# Fitting a helical minibinder to Speriolin-like protein

A tryptophan, the very last residue of the target chain, marked the binding site on Speriolin-like protein. Around it, helices and loops formed a hydrophobic patch bordered by charged side chains.

Target sequence: MSWDPWPISLPPLLTEIQSFSSTEKDGRIVGEIAFQLDRRILAYVFPGVTRLYGFTVSNIPEKIKQTSIKSLDGSVDEKKLRELTHRYLTLTARLERLGYNRDVHPVFSEFLINTYGILKQRPDLRANPLHSSPAALRKLVIDVVPPKFLGDSLLLLTCLCELSKEDHKPLFAW

Starting minibinder, 68 residues: NKYKKRFQKILKDLEEMMDDEEELKENEEKFMFLFERLEKIAKKSGDKQLLREFRSFRNEARRNPLFQ

A model of the two together, with the target as the first chain:
């Protein structure tokens, strides 16, 4: 190796440039997984609500009460309250069988979204079918997320895949 | 300080989305989601500067024809 003073340093530089350029977009995919899961949870619990501004998975119990108040006299619509509560408990029981914790994972979803961001534009599925492949998304999460958050991040992906199968919408709906 | 970093990241995303009206139309739901998060961060922070920045951005967004 006497004629090559750079035995391995040049290839790592090129790899580092490619990794740097793709890391921010890959991170937004992690946040997108959390966003898409939360949207599906909210849509299931509140099927009659077309504008979900102000709704989060963390505040579902409060929003069930708020949306069950009759506009005419401010009294509680008991039938609606029971119906929305039943939808919420039904959905969380299904997700809890996968390991979802309704006291922990709504906040963890917010953490992923805040840390990684979300996709701002519809992805081009023809150029990159990654966003329709659970296996590819799982690999991406493993590559991006630190070990201490990996289990919960993969759990969110598992939950999203489960709900996507049931509602027949793509993993990333627009 | 953690609030400030999160706030600035979301604000940048919102400003970029507003620069392209066709993209904004296609992503209105995400814009409103991020806008709500910006508001929550400003209020939860207790930082008067962040609240003023949020109100300034809100006024700018209200002037956008898409939200008229």

All structures and binding outcomes here were predicted from models of the complex, not measured.

At the start, the binder's first helix placed D13 between target R28 and K120, while E16 also paired with that lysine. From the second helix, K30, F33 and L34 covered the patch formed by target F35, I113, I118 and W174. Nearby, binder N27 hydrogen-bonded to target W174, and binder E29 formed a salt bridge with target R39.

Every mutation was in the binder. Each mutant was built from, and compared with, the best sequence so far, called the working design.

## 1. L34->W and K40->Q

This mutant ranked worse than the starting design. In the second helix, L34 had rested against target I118, and the larger tryptophan also reached target I113 and G117. K40 had no steady partner, and glutamine only grazed target W6. The binder shifted, gaining some contacts but losing hydrogen bonds from its K9 and R37 to target T115 and N114. The extra bulk may have disturbed the fit.

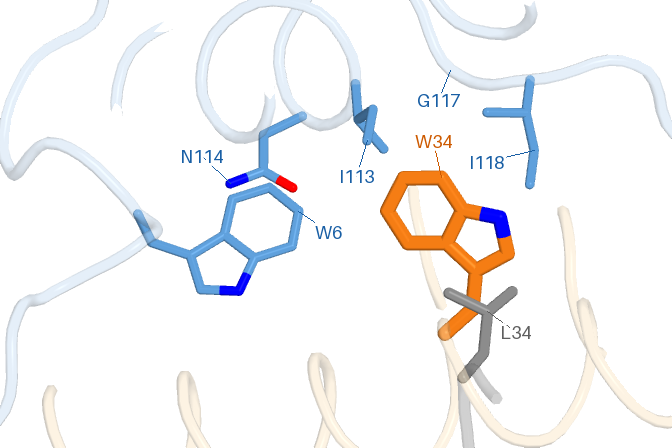
L34->W beside target W6, I113, N114, G117 and I118, with the old side chain gray, the new one orange and target residues blue. Here and below, any dashes link polar atoms that lie close in one sampled model; the text counts only contacts that most of the models share.

## 2. E29->A and M32->Q

Predicted affinity was lower with this pair. Alanine, short and uncharged, gave up the salt bridge to target R39, while glutamine still lay against target Y53, as methionine had. Binder K9 also lost its hydrogen bond to the target backbone. The missing charge pair was a plausible cause, though it was not isolated.

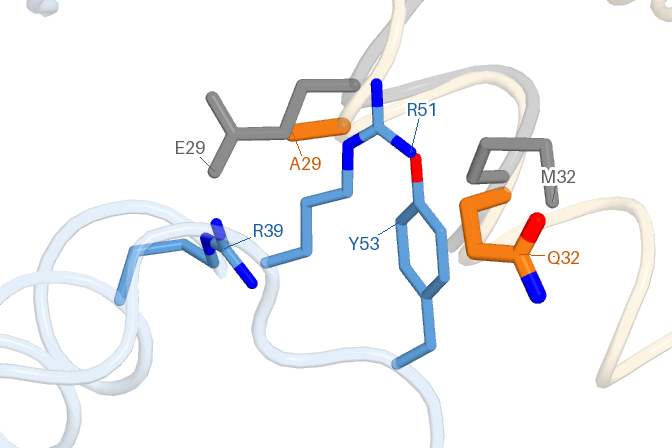
E29->A and M32->Q with target R39, R51 and Y53.

## 3. E29->M and E36->M

The double methionine mutant ranked far worse. Binder E29 had paired with target R39, and E36 had touched target Y53 and hydrogen-bonded to the backbone of target G54. Methionine could replace neither polar interaction, which may explain the result, but the binder could not be placed reliably enough to read new contacts.

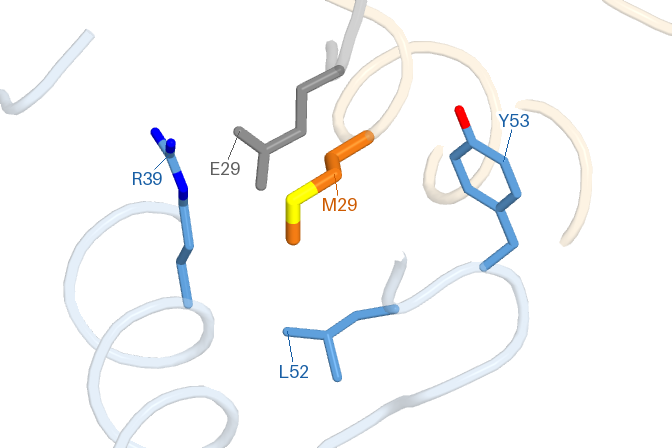
E29->M near target R39, L52 and Y53.

## 4. R6->Q and K9->Y

These first-helix mutations ranked better, and both entered the working design. Glutamine leaned on target N114, as arginine had. K9 had hydrogen-bonded to the backbone of target T115, whereas tyrosine lay against target R28, Y116 and G117 and hydrogen-bonded to target E24, R28 and the Y116 backbone. A ring tipped with a hydroxyl seemed to suit this mixed surface, although the gain belonged to the pair.

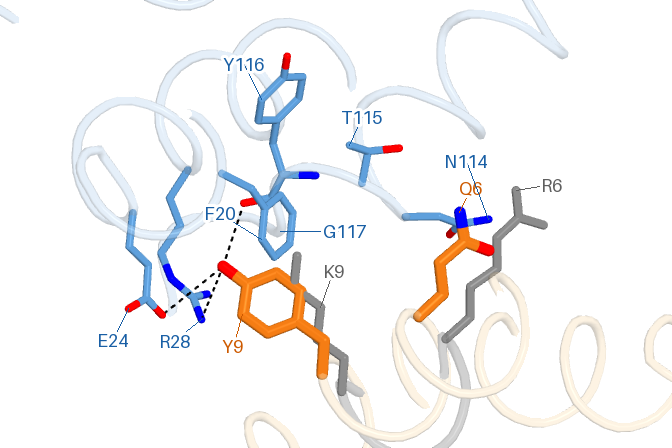
R6->Q and K9->Y among target E24, R28, N114, T115, Y116 and G117.

## 5. E26->L and N27->A

Together, these gave far lower predicted affinity. Leucine still touched target R122 but lacked the salt bridge that E26 had made to it. Alanine lost the hydrogen bonds from N27 to target W174 and the backbone of target K120. The binder moved, and its Q6 and Y9 lost contacts too, suggesting that polar links early in the second helix helped position the whole binder.

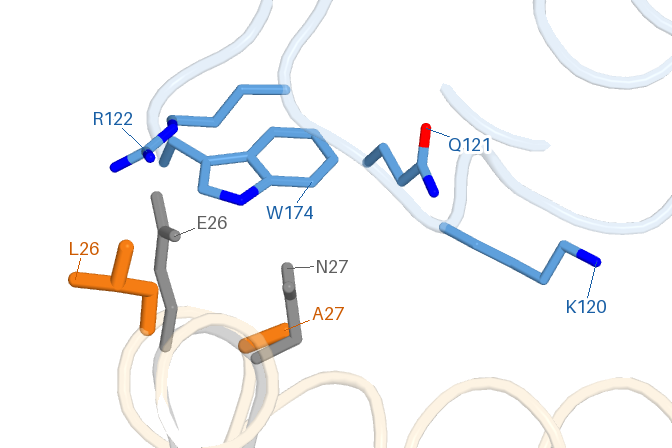
E26->L and N27->A with target K120, Q121, R122 and W174.

## 6. F33->Y

Predicted affinity was higher, and Y33 was carried forward. Before and after, this second-helix ring sat against target F35 and I113. The added hydroxyl was the only change, but the contacts did not reveal why it helped.

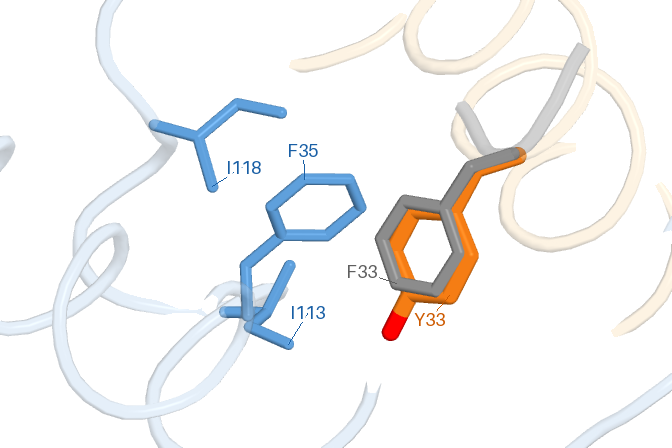
F33->Y beside target F35, I113 and I118.

## 7. E23->D and N27->Q

The mutant ranked worse than the working design. Where E23 had only brushed target Q121, aspartate formed a hydrogen bond. Glutamine at position 27 kept the hydrogen bond to target W174 and lay against it and target K120, but no longer bonded to the K120 backbone. The longer amide may have fitted that spot less exactly.

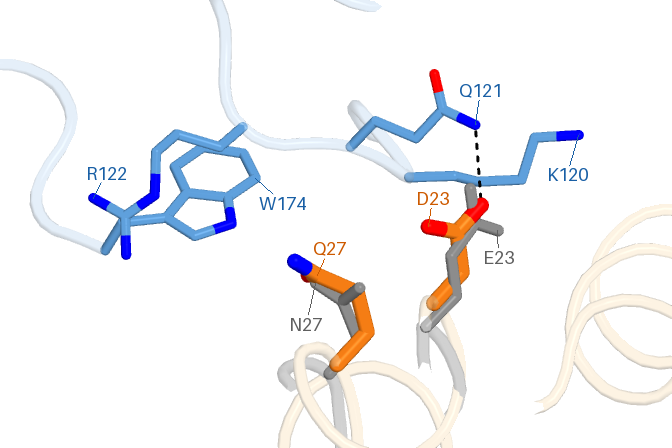
E23->D and N27->Q near target K120, Q121, R122 and W174.

## 8. E29->S and I41->V

A far worse ranking followed these mutations. Serine scarcely reached target R39, so the salt bridge was gone. Farther along the second helix, valine almost lost the contact that isoleucine had made with target N114. Both side chains had become shorter, and either loss could have mattered.

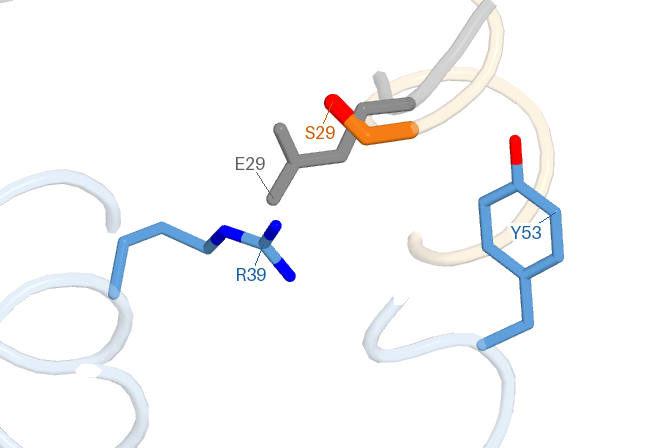
E29->S with target R39 and Y53.

## 9. E29->Q and K40->R

This pair lowered predicted affinity. By now binder K40 formed a salt bridge with target E110, and arginine preserved it. Glutamine kept roughly the shape of E29 but offered target R39 only a neutral hydrogen bond. That pointed to charge as the useful property at position 29, although an effect of R40 could not be excluded.

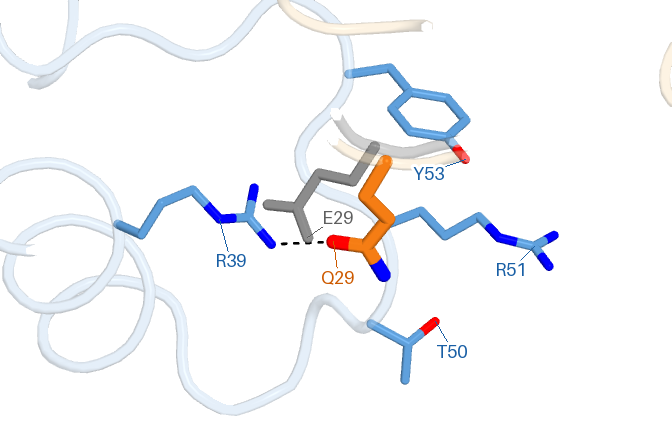
E29->Q beside target R39, T50, R51 and Y53.

## 10. L34->E

Glutamate here ranked far worse. It touched target I118, as leucine had, but the binder shifted, and its Q6 and Y9 lost contacts with target N114, R28 and Y116. Holding a carboxylate against a hydrophobic side chain costs it favorable contact with water, a likely reason for the drop.

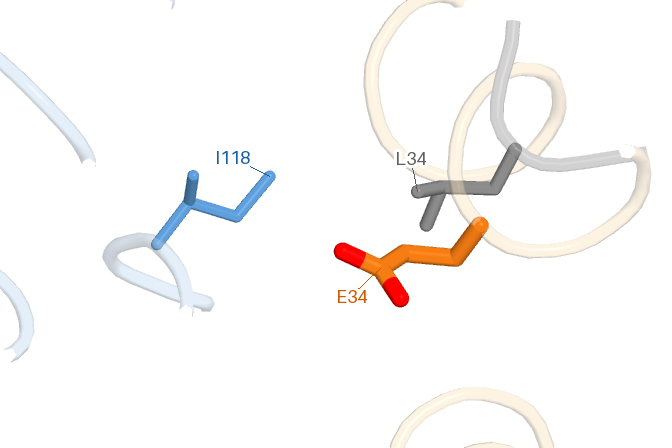
L34->E next to target I118.

## 11. I10->S

Predicted affinity was far lower with serine. From the first helix, I10 had pressed against target N114. Serine made no lasting target contact, and binder I41 lost its hold on N114 as well. The isoleucine probably both touched the target and supported packing between the binder's helices.

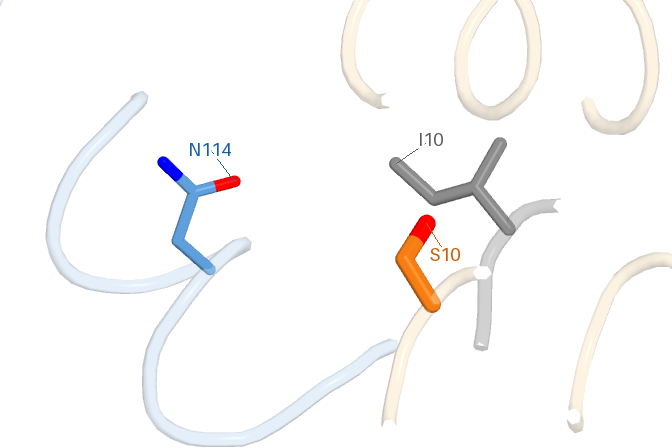
I10->S near target N114.

## 12. D13->N and Y33->W

This combination ranked far worse, and its model gave no trustworthy placement. Asparagine removed the charge with which D13 had bridged target R28 and K120. Tryptophan enlarged the ring that had fitted against target F35 and I113. Lost attraction, crowding or both could have been responsible.

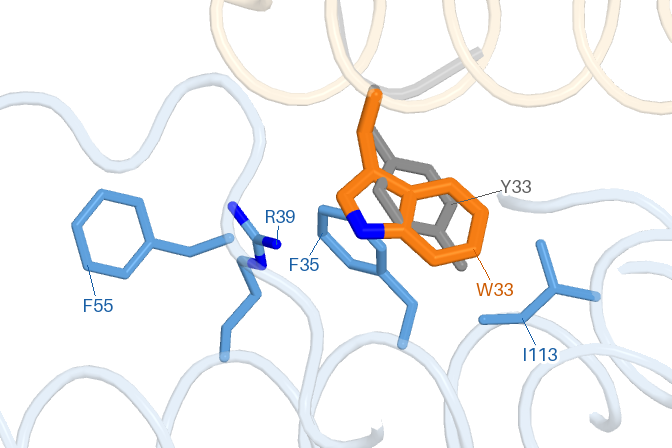
Y33->W among target F35, R39, F55 and I113.

## 13. M17->F and K30->R

The mutant ranked better and became the working design. In the first helix, phenylalanine settled against target K120, which methionine had hardly reached. In the second, arginine kept lysine's salt bridge to target E32, its hydrogen bond to the target L119 backbone, and its packing against target F35, I118 and W174. The pair gained even though R30 approached the positive target R39 and binder N27 lost its bond to the target backbone.

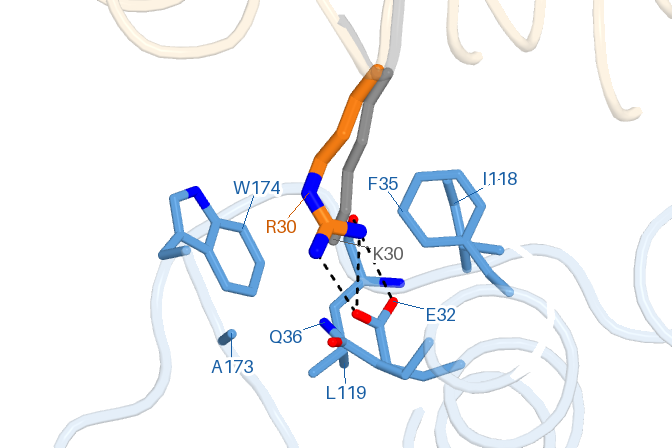
K30->R with target E32, F35, Q36, I118, L119, A173 and W174.

## 14. R30->D

Reversing this charge made predicted affinity far lower. Aspartate retained none of arginine's contacts, and the binder adopted a different pose. It was presumably too short to span the hydrophobic patch, and its charge would have opposed target E32.

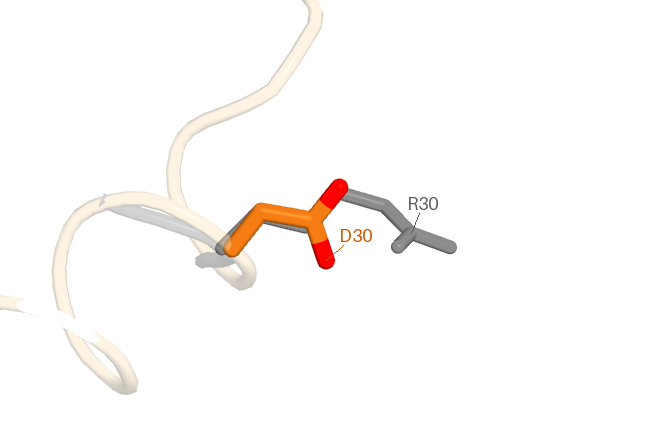
R30->D, with the old binder laid onto the new pose.

## 15. F17->I

Isoleucine ranked worse than phenylalanine. The contact with target K120 disappeared, and nothing steady replaced it. A flat ring can lie along the carbon chain of a lysine, which the shorter, branched side chain apparently could not reach.

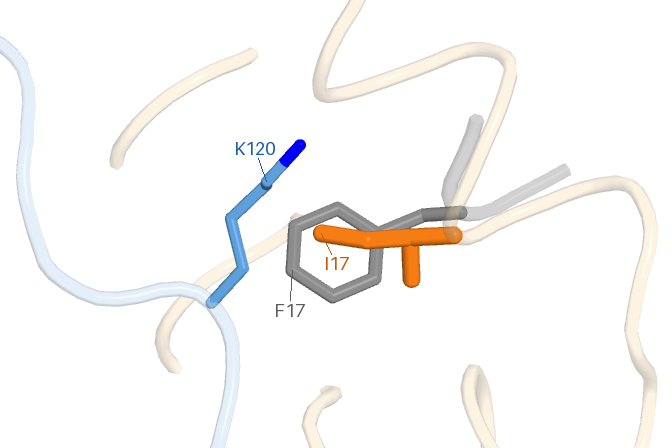
F17->I beside target K120.

## 16. E26->D and K44->R

The ranking was essentially unchanged, and neither mutation was kept. In the working design, neither E26 nor K44 had a steady target partner. Aspartate just brushed target W174, and arginine gained a salt bridge to target E110. That glutamate already paired with binder R37 and K40, so another partner may have added little.

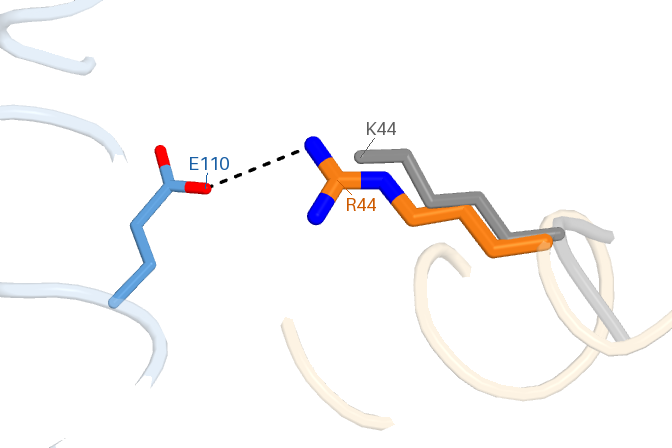
K44->R near target E110.

## 17. Y9->R

Predicted affinity stayed about level, so Y9 remained. Arginine gave up tyrosine's hydrogen bond and packing with target R28 and brought a like charge near it. However, it still touched target Y116 and hydrogen-bonded to the backbone of target N114 and T115. Binder I10 lost contact with target N114. Gains and losses appeared to cancel.

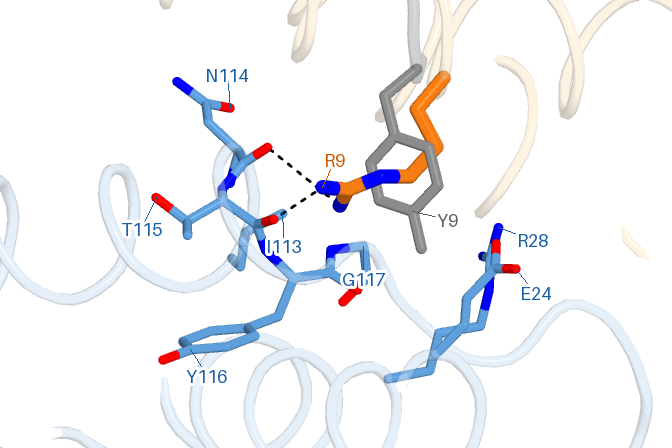
Y9->R among target E24, R28, N114, T115 and Y116.

## What the target favored

The best design carried R6->Q, K9->Y, M17->F, K30->R and F33->Y. It ranked far better than the start, and its interface was predicted with confidence.

Final sequence: NKYKKQFQYILKDLEEFMDDEEELKENEERFMYLFERLEKIAKKSGDKQLLREFRSFRNEARRNPLFQ

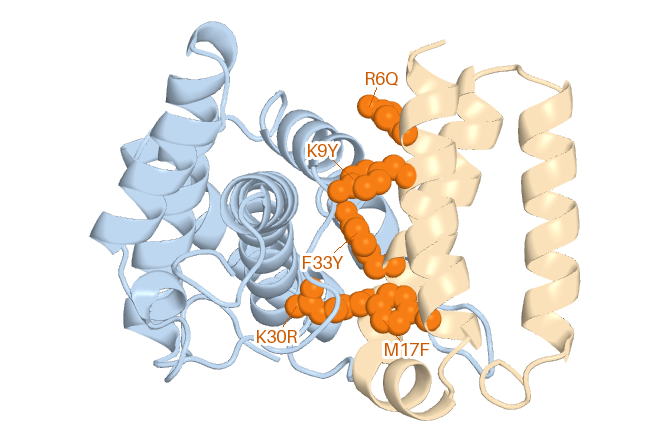
The final complex, with the target pale blue, the binder pale orange and side chains that differ from the start as orange spheres.

At the center, the predictions favored a long, positive side chain at binder position 30, able to lie against target F35, I118 and W174 while pairing with target E32. Beside it, they preferred tyrosine at 33 against target F35 and I113, and leucine at 34 against target I118.

On the first helix, they favored hydrophobic isoleucine at 10 by target N114 and an aromatic ring at 17 along target K120. Position 9 accepted tyrosine or arginine about equally.

Around the rim, the favored designs kept D13 facing target R28 and K120, N27 facing target W174, and E29 facing target R39. This evidence was less direct, since these residues changed only in double mutants, but every replacement came with a worse ranking.

The predictions argued against acidic residues at binder positions 30 and 34, a small polar residue at 10 and a shorter, branched one at 17. More tentatively, they disfavored tryptophan at 33 or 34 and loss of negative charge at 13 or 29.